Engineer: The target is the reverse transcriptase zinc-binding domain-containing protein from Eleusine coracana subsp. coracana.

Target sequence: MIEHLLIRCVFSRDIWHHVLQWIGLAELQPRGDEASFNTWWRRASQRARKDTRKGLNSIIILTSWFLWKYRNRVVFDAHTPRPQILISEIRDEAKCWALAGAKRLGRILSQ

Starting minibinder: MSKEEEIEIMGKFIDDFEKGDKKSLKKVIKRGKRELKKHKDDKEYAEMYQFQIELTKLFLEVD

Structure prediction before any mutation:
């Protein structure tokens, strides 16, 4: 199920930590006792400042999309898990989206 | 599919989440199912819309 992929495995927890740390929101990462992606997402959104909340949602969606694609690559292509590569890909894509006019994402990335 | 097309499709998905209300997100699921049928034989489109459906269902806690 998608929920295990997004929040319950150690690999995805590592990705969330580093991505959120990159944008200065590490305190919003999933807690060790949070096993529900919906519950975590809603809590993180509620704790985020109102002007940051939309950018946070954007990065959560983007990171989730890359976790989804990465899981498919590992399963079907015998790809070795490499979190640093995925983190780098997420950062590059976020910058690309911001340059293409995703203003809310651009604001969270700039500071 | 092109990078520009991927950004456009995912950008629309993100914009719909910005509204965040149940009606808008249920429309996201409907659109995803419709697009999945249109692009049944296109793996890249299918993967993208299947992801949008499943993530939105998870956020709404629906089947």
């Amino acid at each position: 199920m998608i929920e295990h992929l997004l929040i319950r495995c150690v690999f995805s927890r590592d990705i969330w930590h580093h991505v959120l740390q990159w944008i200065g929101l590490a305190e919003l990462q999933p807690r060790g006792d949070e096993a529900s992606f919906n519950t975590w997402w809603r809590r993180a959104s509620q704790r985020a400042r109102k002007d940051t909340r939309k950018g946070l949602n954007s990065i959560i969606i983007l990171t989730s999309w890359f976790l989804w694609k990465y899981r498919n690559r590992v399963v079907f292509d015998a790809h070795t898990p490499r979190p640093q590569i995925l983190i780098s890909e997420i950062r590059d894509e976020a910058k690309c989206w911001a340059l293409a006019g995703a203003k809310r994402l651009g604001r969270i990335l700039s500071q | 599919m092109s990078k520009e097309e991927e950004i456009e499709i995912m950008g629309k998905f993100i914009d719909d989440f910005e509204k965040g209300d149940k009606k808008s997100l249920k429309k996201v699921i409907k659109r995803g199912k419709r697009e999945l049928k249109k692009h049944k034989d296109d793996k890249e489109y299918a993967e993208m819309y299947q992801f949008q459906i499943e993530l939105t269902k998870l956020f709404l806690e629906v089947d």

Analyst: All structures and binding outcomes here are predicted by computation, not measured in a laboratory.

Engineer: What do the binder substitutions p.Gly11Leu, p.Met48Leu, p.Glu54Met and p.Val62Glu do together?

Analyst: This mutant is superior by the score and becomes the parent sequence. In helix 1, Leu11 reaches target Trp97, Ala100, Gly101 and Ala102, where glycine had no lasting contact. In helix 3, Met54 adds target Ile2 and Leu6 to glutamate's Trp68 contact. Leu48 still meets target Trp65, and loop position 62 stays unengaged. Extra nonpolar packing probably helps, though no substitution is isolated.

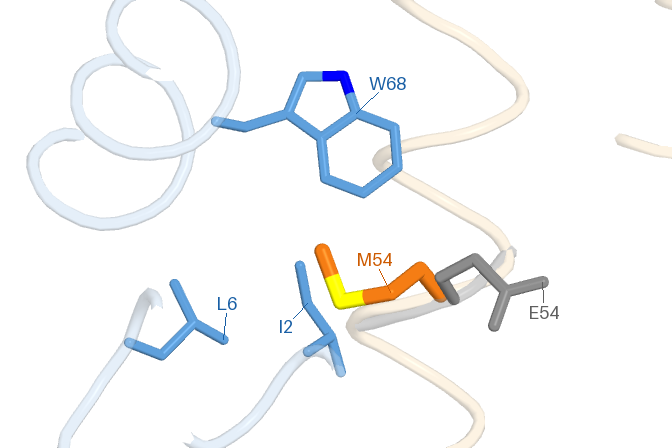
Position 54, p.Glu54Met, with the old side chain gray, the new one orange, and target Ile2, Leu6 and Trp68 blue. Only one of the repeated predictions is pictured each time, with dashes for its possible hydrogen bonds; the description keeps to bonds found in a majority of the models.

Engineer: How about p.Ile14Lys, p.Phe17Met, p.Glu47Phe and p.Leu55Asn?

Analyst: By the score, that is far inferior. Lys14 loses target Trp97, and Phe47 touches target Asn72 without glutamate's hydrogen bond. Met17 keeps its partners, but Asn55 only grazes the surface where leucine rested against target Phe37, Trp41 and Ile61. Polar groups may suit that greasy patch poorly.

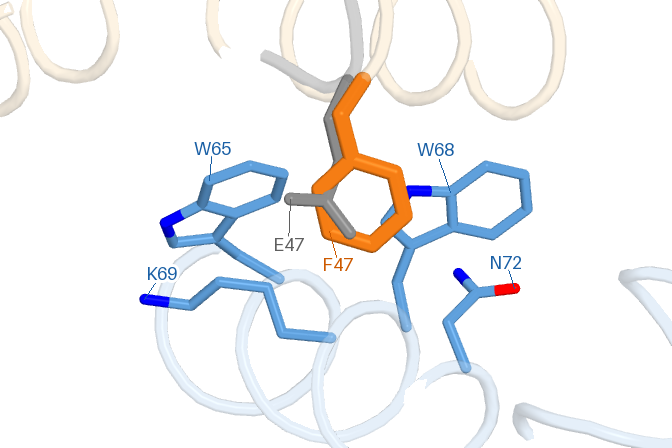
The p.Glu47Phe substitution with target Trp65, Trp68, Lys69 and Asn72.

Engineer: And p.Ile14Val, p.His39Tyr, p.Phe59Val and p.Glu61Lys?

Analyst: The score is about level, so the parent sequence stays. Val14 gives up target Ser58 but holds Ile61 and Trp97. Val59 keeps target Trp41, while its backbone hydrogen bond moves from Arg42 to Asn38. Binder loop residues Tyr39 and Lys61 make no stable contact.

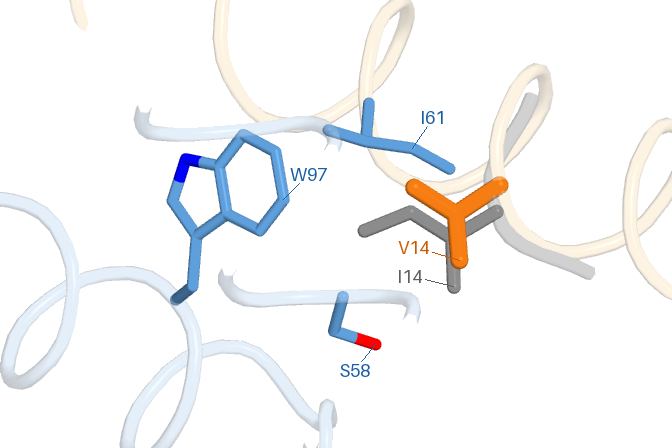
The p.Ile14Val substitution beside target Ser58, Ile61 and Trp97.

Engineer: What follows from p.Glu6Met, p.Phe17Leu, p.Glu18Gln and p.Leu55Asn?

Analyst: The mutant is inferior by the score. Met6 forfeits a hydrogen bond to target Trp65 and a salt bridge to Lys69, and Asn55 retains only target Trp41. Leu17 keeps its partners. Gln18 gains a hydrogen bond to the backbone of target Lys54, apparently too little to compensate.

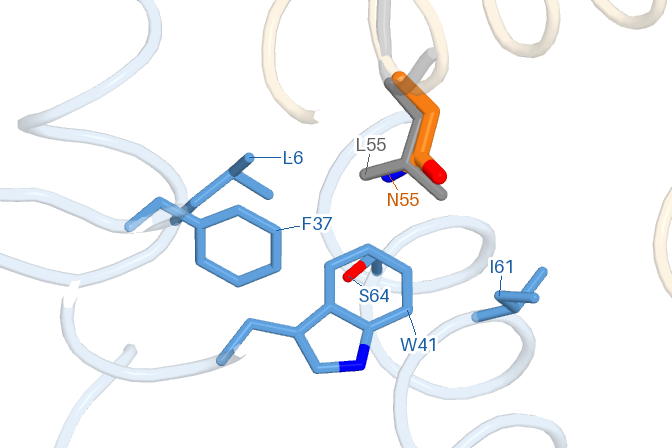
The p.Leu55Asn substitution among target Leu6, Phe37, Trp41, Ile61 and Ser64.

Engineer: Suppose helix 3 takes p.Phe51Leu and p.Met54Phe.

Analyst: The pair is much inferior by the score. The smaller Leu51 loses target Ser64, and Phe54 keeps target Ile2 but leaves Leu6 and Trp68. Both remain hydrophobic, so shape seems to matter here.

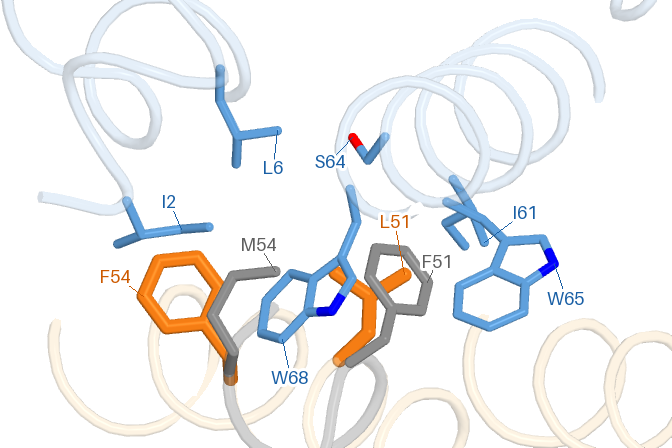
Both p.Phe51Leu and p.Met54Phe with target Ile2, Leu6, Ile61, Ser64, Trp65 and Trp68.

Engineer: What about p.Glu6Trp, p.Ile7Val, p.Glu47Ile and p.Phe59Met?

Analyst: They are inferior by the score, by a wide margin. Trp6 lies against target Trp65, Glu93 and Trp97, but the Lys69 salt bridge and Trp65 hydrogen bond disappear. Ile47 drops the hydrogen bonds to target Trp68 and Asn72. Val7 and Met59 keep their tryptophan partners. Nonpolar bulk seems a poor replacement for those polar links.

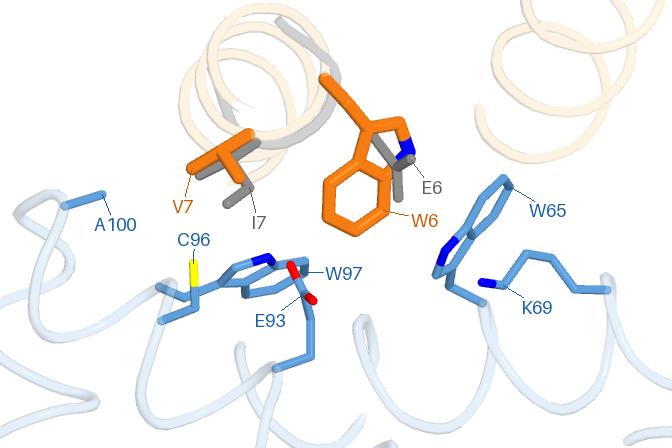
Both p.Glu6Trp and p.Ile7Val with target Trp65, Lys69, Glu93, Cys96, Trp97 and Ala100.

Engineer: How do p.Lys3Asn and p.Phe13Lys in helix 1 fare?

Analyst: Far inferior by the score. Asn3 escapes a nearby like charge, target Lys69, but surrenders the salt bridge to Glu93. Lys13 abandons target Ile61, which the phenyl ring covered. Either loss could be responsible.

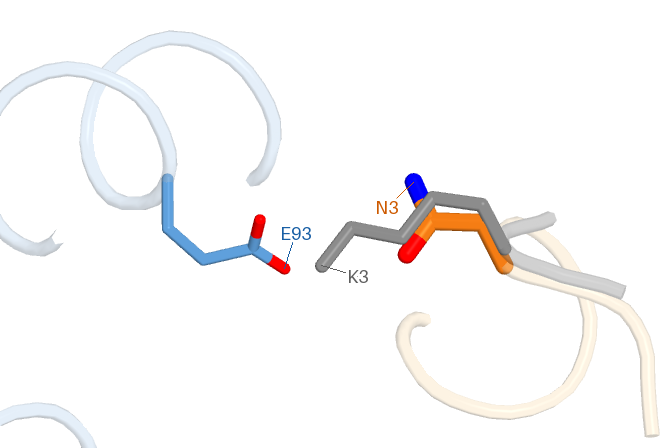
The p.Lys3Asn substitution near target Glu93.

Engineer: And p.Leu58Ile with p.Glu61Asp?

Analyst: Essentially unchanged by the score. Ile58 keeps target Ile2 and Phe37, trading Glu3 for Asn38, while Asp61, like the glutamate, only skims the target. Similar chemistry appears to serve equally well.

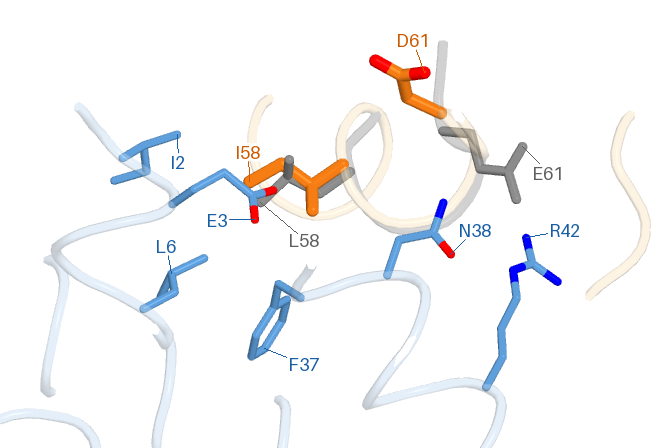
Both p.Leu58Ile and p.Glu61Asp with target Ile2, Glu3, Leu6, Phe37, Asn38 and Arg42.

Engineer: What if p.Ile14Phe accompanies p.Phe17Leu?

Analyst: The score marks it as greatly inferior. Phe14 loses target Trp97, as does binder Leu11, and Leu17 no longer reaches target Trp41. Moving the ring one helical turn may spoil the fit to both tryptophans.

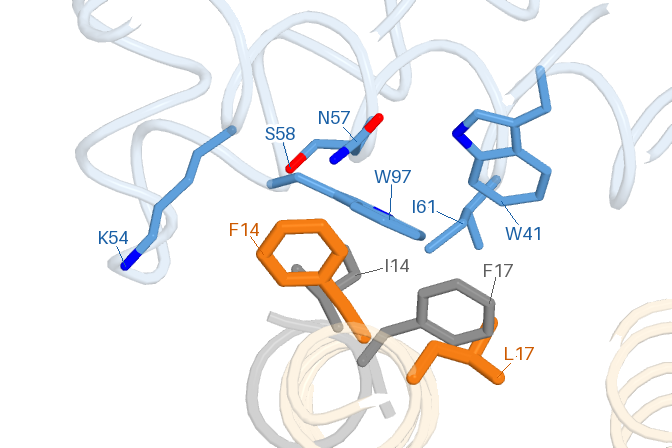
Both p.Ile14Phe and p.Phe17Leu with target Trp41, Lys54, Asn57, Ser58, Ile61 and Trp97.

Engineer: Take p.Phe13His, p.Glu47Arg, p.Met54Tyr and p.Phe59Leu.

Analyst: That mutant is far inferior by the score, and the binder shifts position. His13 leaves target Ile61, and Arg47 loses target Trp68 and Asn72. Tyr54 gains a hydrogen bond to the backbone of target Glu3 but loses Leu6, while Leu59 keeps target Trp41. The shift makes individual effects hard to separate.

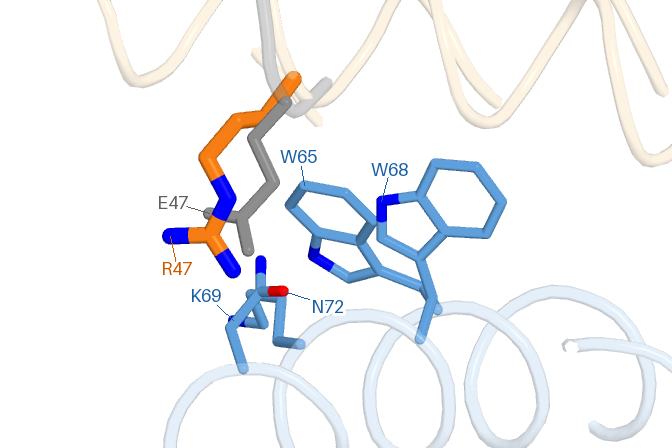
The p.Glu47Arg substitution with target Trp65, Trp68, Lys69 and Asn72.

Engineer: Where do p.Phe59Tyr and p.Glu61Asp land?

Analyst: About even with the parent sequence by the score. Tyr59 preserves the ring's contacts with target Trp41 and Arg42, so the hydroxyl seems tolerated. Asp61 adds a backbone hydrogen bond to target Asn38 without evident benefit.

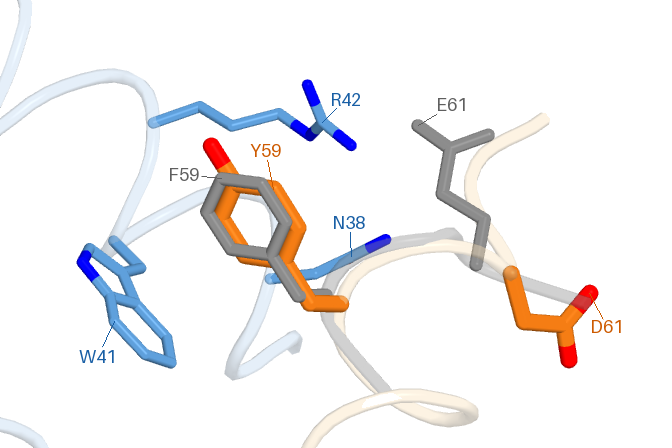
Both p.Phe59Tyr and p.Glu61Asp with target Asn38, Trp41 and Arg42.

Engineer: And p.Ile14Asn plus p.Phe59Leu?

Analyst: The score hardly moves. Asn14 loses target Ile61 but hydrogen-bonds to Ser58 and still touches Trp97, suggesting that a compact polar residue can fit. Leu59 releases target Arg42 and keeps Trp41.

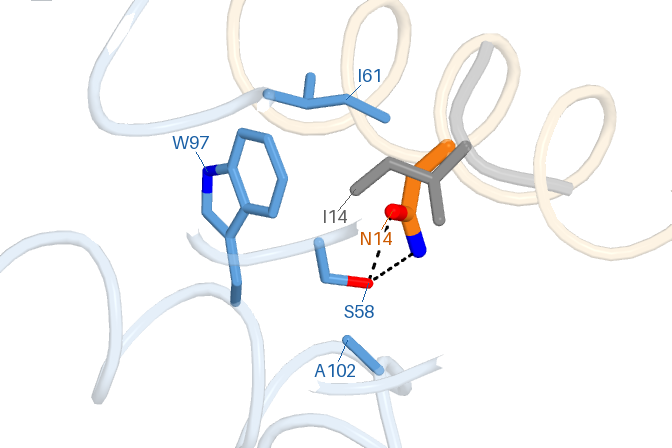
The p.Ile14Asn substitution with target Ser58, Ile61, Trp97 and Ala102.

Engineer: What comes of p.Phe13Val and p.Gln50Met?

Analyst: A far inferior mutant by the score. Val13 misses target Ile61, and the binder moves, breaking the Lys3 salt bridge and Glu6 hydrogen bond. Position 50 just brushes target Trp68 either way, so losing the ring is the likelier cause.

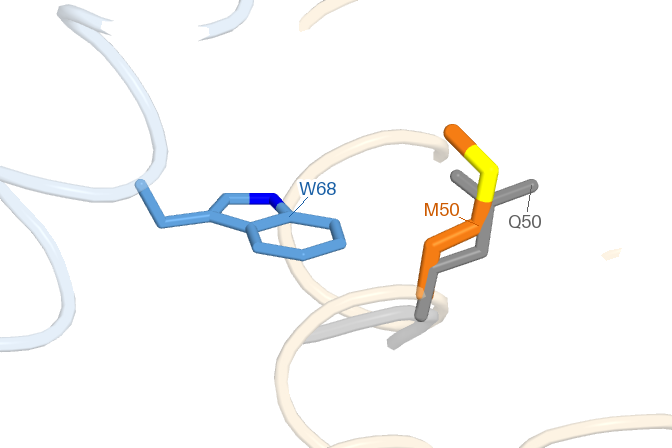
The p.Gln50Met substitution beside target Trp68.

Engineer: How does p.Ile14Val do with p.Glu18Leu?

Analyst: It is superior by the score, and both substitutions enter the parent sequence. Val14 again keeps target Ile61 and Trp97 without Ser58. Leu18 meets target Lys54, as glutamate did. Leucine may suit lysine's hydrocarbon stem, but the contacts do not clearly explain the gain.

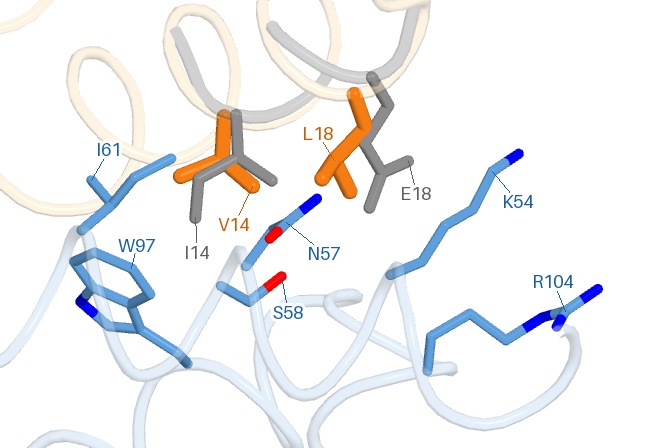
Both p.Ile14Val and p.Glu18Leu with target Lys54, Asn57, Ser58, Ile61, Trp97 and Arg104.

Engineer: What about p.Leu11Pro and p.Phe51Asn?

Analyst: They are far inferior by the score, and no reliable bound arrangement emerges, so new contacts are unknown. Proline may distort helix 1 where leucine met target Trp97 and Ala100, and asparagine removes the ring from target Ser64, Trp65 and Trp68.

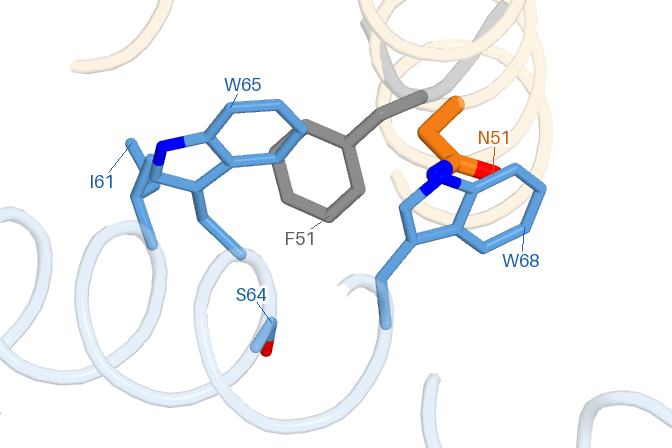
The p.Phe51Asn mutant overlaid on the parent sequence's pose, with target Ile61, Ser64, Trp65 and Trp68.

Engineer: And p.Leu58Ile with p.Glu61Gln?

Analyst: The score is comparable, leaving the parent sequence in place. Ile58 adds target Ile2 and Asn38 to Phe37, while Gln61 loses a faint touch on Asn38. More contacts need not mean stronger predicted binding.

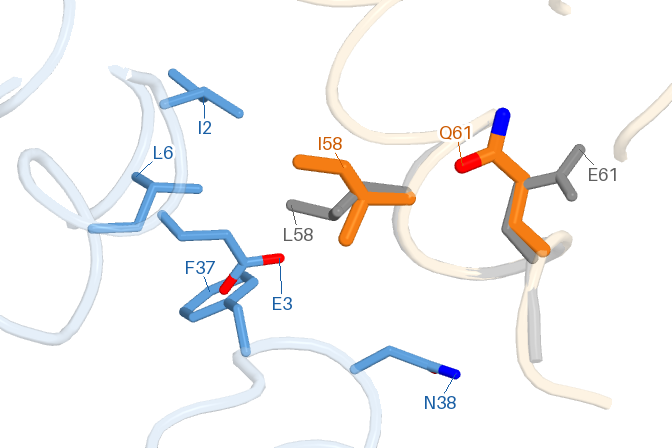
Both p.Leu58Ile and p.Glu61Gln with target Ile2, Glu3, Leu6, Phe37 and Asn38.

Engineer: Which design is best overall?

Analyst: The one carrying p.Gly11Leu, p.Ile14Val, p.Glu18Leu, p.Met48Leu, p.Glu54Met and p.Val62Glu. It is superior to the start by the score, with a confidently predicted interface.

Final sequence: MSKEEEIEIMLKFVDDFLKGDKKSLKKVIKRGKRELKKHKDDKEYAELYQFQIMLTKLFLEED

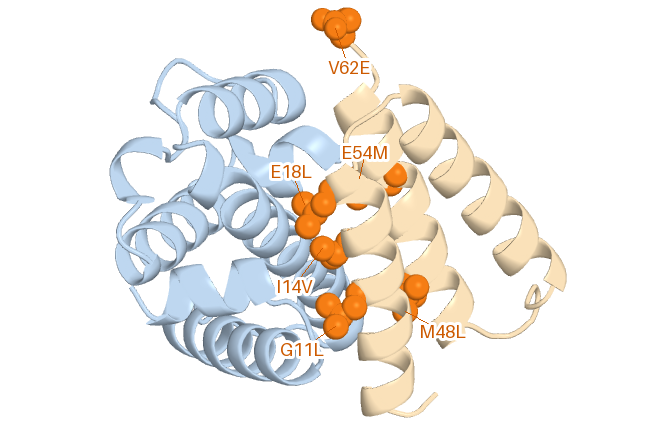
The final complex, with the target pale blue, the binder pale orange and side chains differing from the start as orange spheres.

Engineer: What does this target want from a binder?

Analyst: The predictions favor nonpolar side chains from helices 1 and 3 covering target Trp41, Ile61, Trp65, Trp68 and Trp97. On the binder, that means rings at Phe13, Phe17 and Phe51, aliphatic Ile7, Met10, Leu11, Leu18, Leu48 and Leu55, flexible Met54, and a compact residue at 14. They also favor polar links from binder Lys3 to target Glu93, Glu6 to target Trp65 and Lys69, and Glu47 to target Asn72. Binder positions 58, 59 and 61 tolerate some variety.

Since the substitutions come in groups, the cautions are inferences: avoid replacing those rings or polar links, and avoid lysine or phenylalanine at 14, aromatics at 54, asparagine at 55 and proline within helix 1.